# A nanobody against a bacterial phosphohydrolase: residue by residue at the interface

The target is a phosphohydrolase from bacteria, and the chain shown may be only one domain of it. The binder is a nanobody. Every complex described here is a computed model, and binding is judged from those models rather than measured.

Target sequence: MADAALSISCGKHGSRVAAVVCCHHLANAGRPAGFVENSEDPSDLQAWCDTCEQVYLAQGGKTEEFRKFNNMTIVCDLCYIALKSHHSLR

Starting binder sequence: EVQLQASGGGFVQPGGSLRLSCAASGATFSNYIMGWFRQAPGKEREFVSAINTGYSNFHYYADSVKGRFTISRDNSKNTVYLQMNSLRAEDTATYYCAWLYGVRPKRDIEYWGQGTQVTVSS

Binder residues are numbered sequentially along the chain, not by an antibody scheme.

The site poses a mixed chemical problem. Its middle is greasy: L6, I8, A18, V20 and I74 of the target offer nonpolar surface. On one side lie acidic loop residues, D3, D41 and D44. On another lies a helix carrying R67 and K68, followed by the polar N71. A binder has to cover the greasy part while answering negative charge in one place and positive charge in another.

The starting nanobody does this with all three CDRs. In CDR3, V103 sits on the greasy center and pairs backbone to backbone with L6, P105 rests on L6, R104 and R107 face the acidic loops, and E110 forms a salt bridge with R67. In CDR2, N52 and F58 lie against I74. In CDR1, N31 bonds with N71 and I33 touches I74. Each mutant below is compared with the working design, the best one so far.

1. The first replacement is R107E, in CDR3. In the starting design, the backbone of R107 hydrogen-bonds to the target's D3, and its side chain forms a salt bridge with D44. The mutant ranks far worse, and the starting design stays in place. The model no longer gives a dependable placement for the binder. A likely reason is charge: glutamate puts a negative group beside D3 and D44, which are already negative.

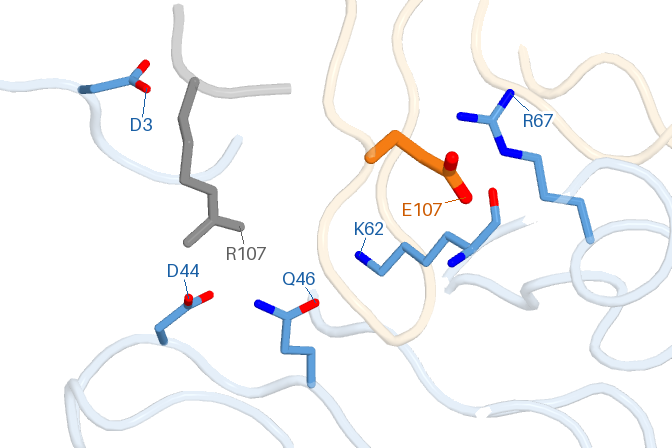
Close-up of R107E laid onto the earlier design's pose, with the old side chain gray, the new one orange and the target's D3, D44, Q46, K62 and R67 blue. These views use one predicted model apiece and draw its polar contacts as dashes; a bond that most other predictions lack is treated as absent in the text.

2. N52W changes CDR2. N52 lies against the target's I74, a small polar side chain on a greasy neighbor. The mutant is predicted to bind better, and it becomes the working design. W52 still rests on I74, and the binder's F58 now also touches S7. Tryptophan's large aromatic surface probably suits I74 better than asparagine's amide does.

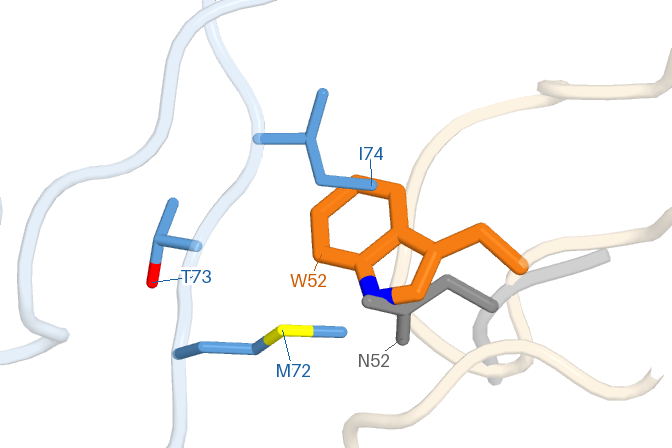
Close-up of N52W with the target's M72, T73 and I74.

3. T28H is in CDR1, at the edge of the interface. T28 makes only glancing contact with the target's K68. Predicted binding is essentially unchanged, so the working design keeps T28. H28 grazes E64 as well as K68, but neither contact is substantial, which may be why the larger side chain makes no difference here.

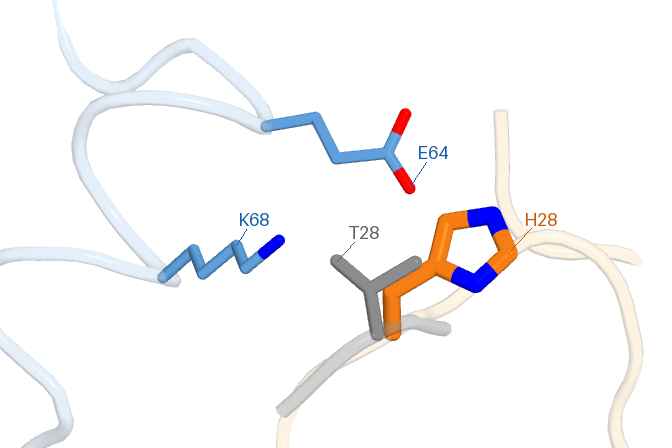
Close-up of T28H with the target's E64 and K68.

4. N31D swaps an amide for a carboxylate of nearly the same size, also in CDR1. N31 is well engaged: its backbone hydrogen-bonds to the target's N71, its side chain bonds to the backbone of M72, and it lies against N71. Predicted affinity decreases sharply, and the replacement is dropped. D31 only grazes N71, M72 and T73. Elsewhere, the binder's Y101 loses its hydrogen bonds to the backbone of R67 and N71, and E110 no longer lies against R67. Since size hardly changes, the added negative charge is the likely cause.

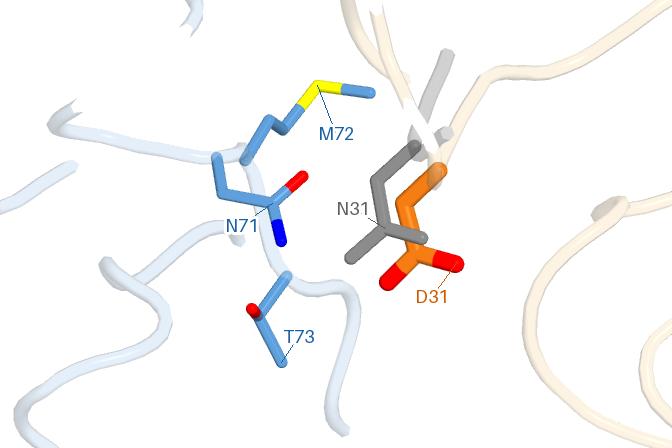
Close-up of N31D with the target's N71, M72 and T73.

5. I33V trims one carbon from a nonpolar CDR1 side chain. I33 rests on the target's I74. The mutant ranks better and is carried forward. V33 itself touches M72 and I74 only lightly, while W52 gains contact with M72 and V103 loses contact with A5. Perhaps the smaller side chain leaves W52 more room, though the contacts do not prove it.

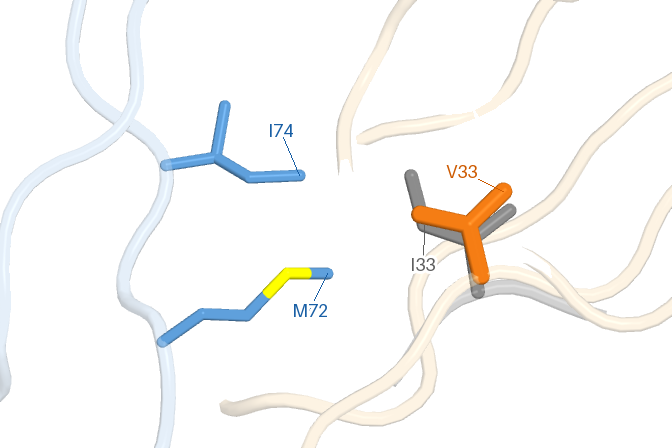
Close-up of I33V with the target's M72 and I74.

6. Three replacements arrive together: T28H, N31G and W52N, the last restoring the starting residue at position 52. Beforehand, T28 grazes E64, N31 hydrogen-bonds to N71 through both backbone and side chain, and W52 covers M72, T73 and I74. The combination is predicted to strengthen binding, and all three changes enter the working design. The pose shifts. H28 now rests on K68, G31 only skims the surface, and the side chain of N52 hydrogen-bonds to the backbone of M72. The binder's Y32 gains a hydrogen bond and packing with R67, while F58 gives up L6 and I8. The gain belongs to the set, because no mutant separates its members in this setting.

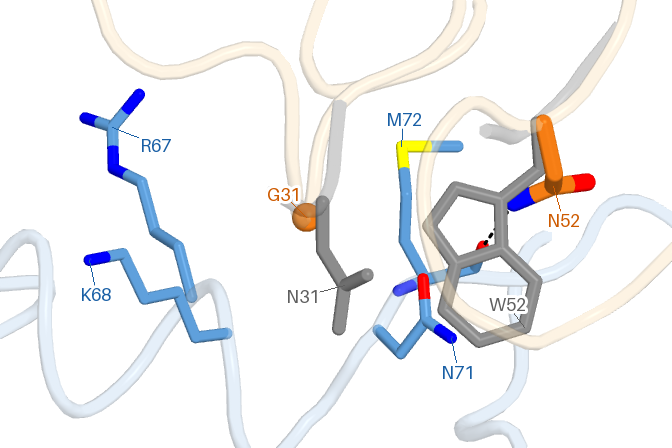
Close-up of W52N and N31G, the old binder laid onto the new pose, with the target's R67, K68, N71 and M72.

7. P105K returns to CDR3. P105 is a compact nonpolar residue resting on the target's L6. The mutant is predicted to bind far worse, and P105 stays. No reliable arrangement of the complex emerges from the model. Lysine is longer and charged, so it is probably a poor substitute against a greasy leucine.

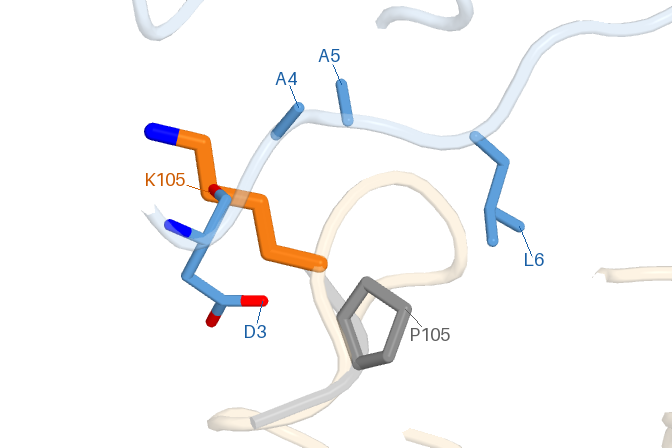
Close-up of P105K laid onto the earlier design's pose, with the target's D3, A4, A5 and L6.

8. G31D tests aspartate at position 31 again, this time in place of glycine. G31 has no side chain and only skims the target's R67, K68, N71 and M72. Predicted binding is greatly reduced, and G31 is kept. The model loses its confident placement of the binder. With basic R67 and K68 nearby, a negative charge might have been expected to help, and the contacts do not explain why it fails to.

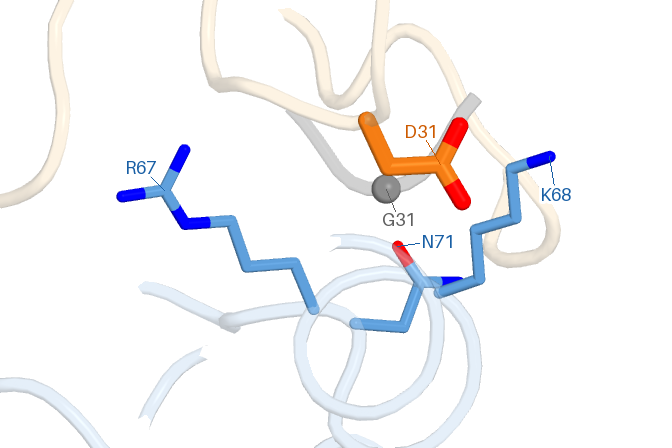
Close-up of G31D with the target's R67, K68 and N71.

9. V103I adds one carbon at the center of CDR3. V103 pairs with the backbone of L6 and covers L6, A18, V20 and I74. The mutant ranks worse, though not drastically, and the working design keeps V103. I103 retains the backbone pairing and still covers A18, V20 and I74, now with A5 and A19. Its neighbor R104, however, loses its salt bridge with D41 and its packing on D3, while gaining a hydrogen bond to the backbone of D3. The bulkier side chain may disturb R104 slightly.

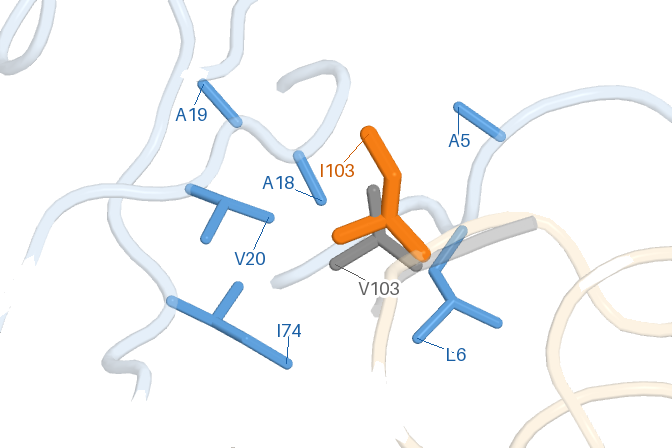
Close-up of V103I with the target's A5, L6, A18, A19, V20 and I74.

10. G102R places a long, charged side chain where there was none. G102, next to V103, passes close to the target's V20 and M72 with only light contact. Predicted affinity falls steeply, so the glycine remains. The model finds no trustworthy pose. Arginine is probably too large for a spot where the binder's chain runs this close to the target.

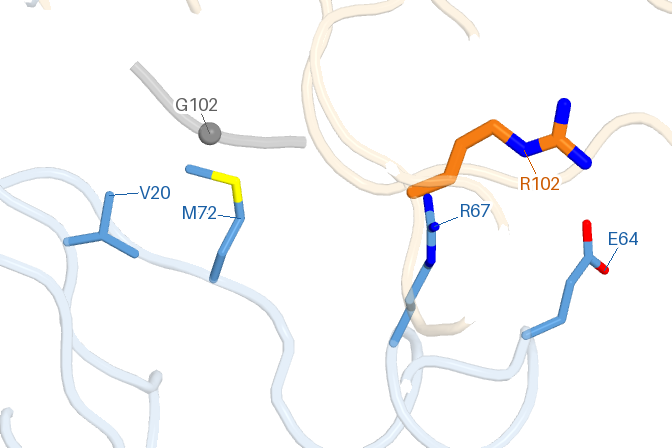
Close-up of G102R laid onto the earlier design's pose, with the target's V20, E64, R67 and M72.

11. R104K keeps the positive charge but changes the group that carries it. R104 is the busiest residue facing the acidic loops: it forms salt bridges with D41 and D44, hydrogen-bonds to S43 and its backbone, and lies against D3, A5 and D44. The mutant is predicted to bind much worse, and R104 stays. K104 keeps the D41 salt bridge, a hydrogen bond to S43 and the packing, but loses the D44 salt bridge and the bond to the backbone of S43. Arginine's broader charged group can serve more partners at once, which probably matters here.

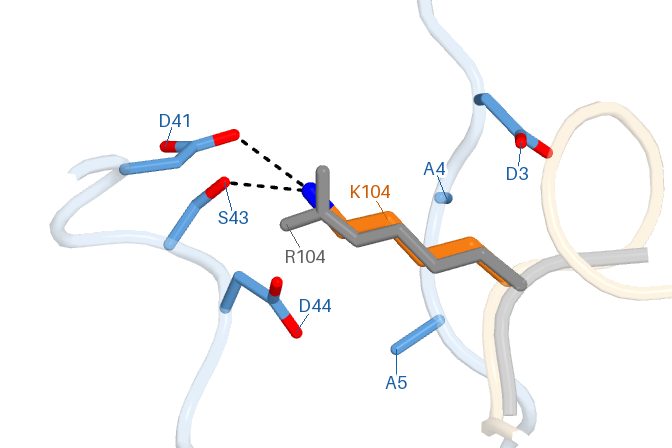
Close-up of R104K with the target's D3, A4, A5, D41, S43 and D44.

12. R107S revisits position 107 with a small, neutral residue. In the working design, R107 still joins its backbone to D3 and its side chain to D44. Predicted binding holds level, and R107 is retained. S107 keeps the backbone bond and adds a side-chain hydrogen bond to D3, but the D44 salt bridge is gone. The pose also shifts: S30 gains a hydrogen bond to N71, while V33 leaves M72. A neutral polar residue seems acceptable beside these aspartates, perhaps because it brings no negative charge.

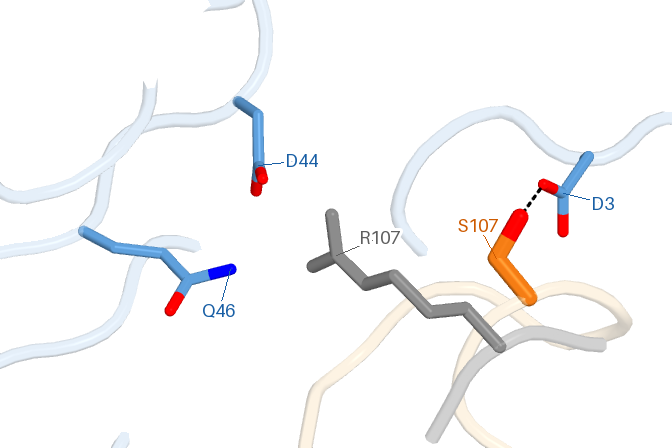
Close-up of R107S with the target's D3, D44 and Q46.

13. V33F, Y55R and K106R are made together. V33 rests on the target's M72, Y55 grazes N71, and K106 lies against D3 while its backbone hydrogen-bonds to it. The triple mutant ranks far worse, and none of the changes is kept. F33 reaches both M72 and I74, R55 still only grazes N71, and R106 keeps its backbone bond but no longer lies against D3. These contacts do not account for so large a drop, and nothing here shows which replacement is responsible.

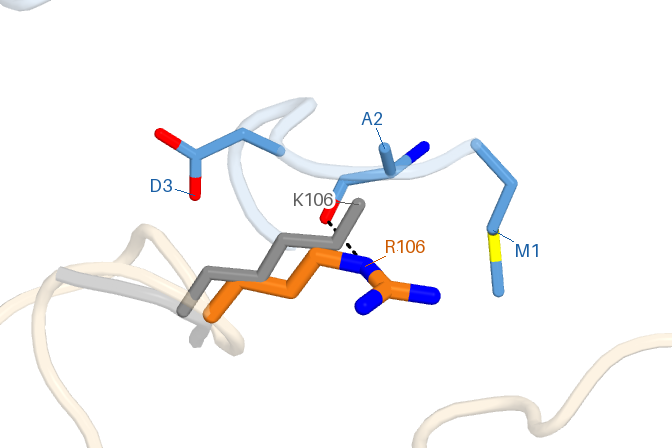
Close-up of K106R with the target's M1, A2 and D3.

14. P105Y tries an aromatic residue at position 105. The proline is still in its place against L6. The mutant is predicted to weaken binding severely, and P105 is retained. Again the model offers no convincing pose. Tyrosine, unlike lysine, is uncharged, but both are much larger than proline, so bulk is a plausible shared problem.

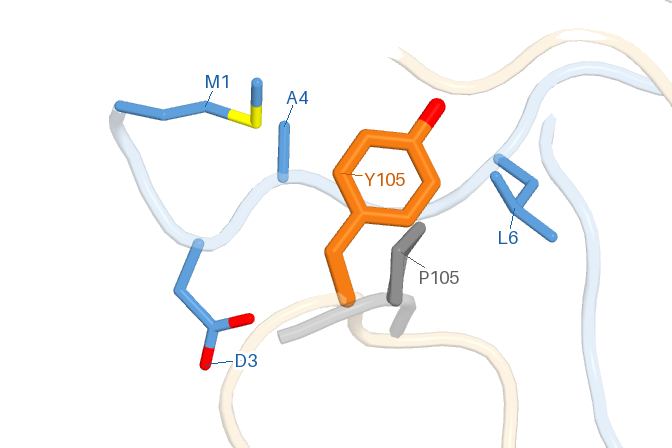
Close-up of P105Y with the target's M1, D3, A4 and L6.

15. N52H changes CDR2 once more. The side chain of N52 hydrogen-bonds to the backbone of the target's M72. Predicted binding is improved, and H52 joins the working design. H52 keeps that hydrogen bond and also packs against T73 and I74. The pose shifts: Y55 now reaches C23 and S30 bonds to N71, while Y32 loses its hydrogen bond to R67. Histidine is both polar and aromatic, so it can plausibly do both jobs.

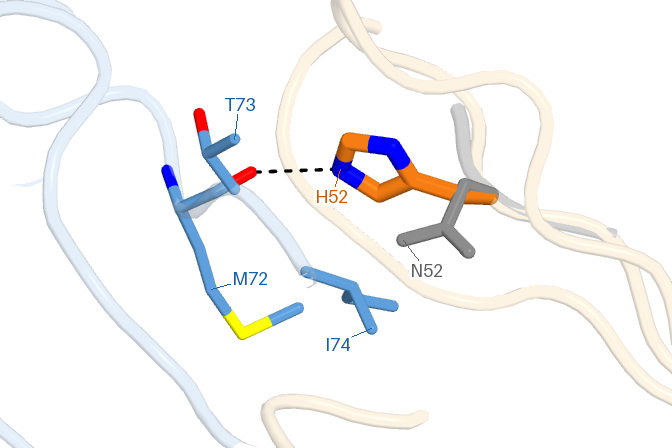
Close-up of N52H, the old binder laid onto the new pose, with the target's M72, T73 and I74.

16. E110Y replaces an acid near the end of CDR3. E110 forms a salt bridge with the target's R67. The mutant ranks far worse, and E110 stays. Y110 has no lasting contact with the target. Tyrosine carries no negative charge to pair with R67, and that loss is the likely reason.

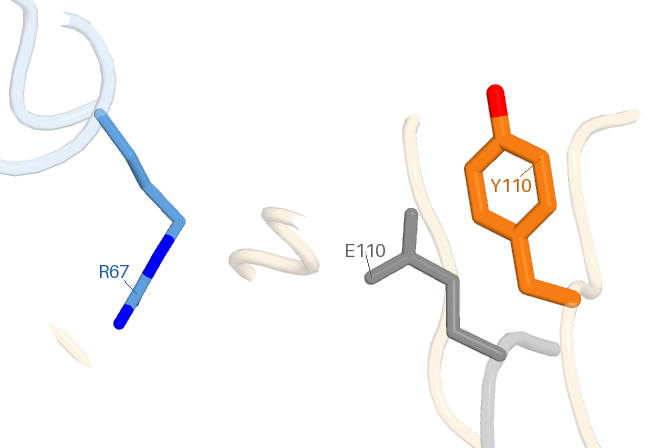
Close-up of E110Y with the target's R67.

17. S30H is in CDR1, beside the target's N71, to which S30 hydrogen-bonds. Predicted affinity is about the same, so S30 is kept. H30 retains the side-chain bond and adds one from its backbone. R104 gains packing on D44, but H52 loses contact with T73. These small gains and losses may simply offset one another.

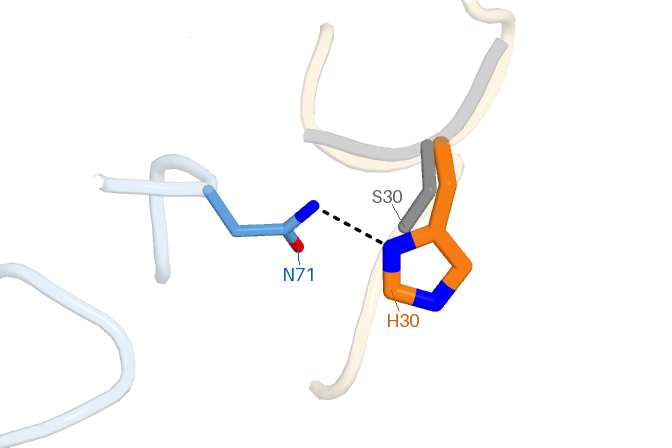
Close-up of S30H with the target's N71.

The best design overall is therefore the one that gained H52. It differs from the start by T28H, N31G, I33V and N52H, and it ranks far better in the predictions.

Final binder sequence: EVQLQASGGGFVQPGGSLRLSCAASGAHFSGYVMGWFRQAPGKEREFVSAIHTGYSNFHYYADSVKGRFTISRDNSKNTVYLQMNSLRAEDTATYYCAWLYGVRPKRDIEYWGQGTQVTVSS

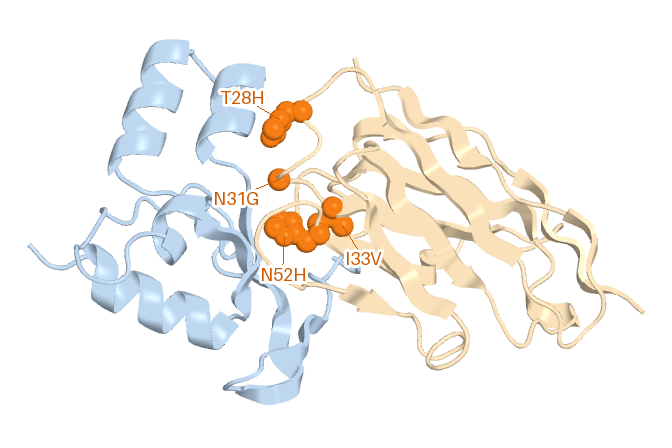
The whole final complex, target pale blue and binder pale orange, with the side chains that differ from the start shown as orange spheres.

What does this target want from a binder? The predictions favor a CDR3 that is left largely alone. Position 103 wants a valine over the greasy center, since even isoleucine ranks worse. Position 102 wants glycine rather than arginine, and position 105 a compact proline rather than lysine or tyrosine. Facing the acidic loops, position 104 wants arginine specifically, because lysine falls far short. Position 107 accepts arginine or serine but not glutamate. Position 110 wants an acid for R67, and tyrosine does not replace it.

CDR2 and CDR1 leave more room for improvement. At position 52, the predictions favor an aromatic side chain: tryptophan beats asparagine in the starting design, and histidine beats it later, while also bonding to the backbone of M72. At position 33, valine beats isoleucine. Aspartate at position 31 is best avoided, whether it replaces asparagine or glycine. Glycine there, like histidine at position 28, came in with a successful group, so its own share is unknown; histidine at 28 changed nothing when tried alone. Position 30 takes serine or histidine equally well. Phenylalanine at 33, arginine at 55 and arginine at 106 were tried only together, so that poor result is a reason for caution about the set, not a verdict on any one of them.

The broader lesson is to match each part of the site: nonpolar and compact at the center, positive toward D3, D41 and D44, negative toward R67. All of this rests on computed models, and whether any of these designs truly binds remains to be tested.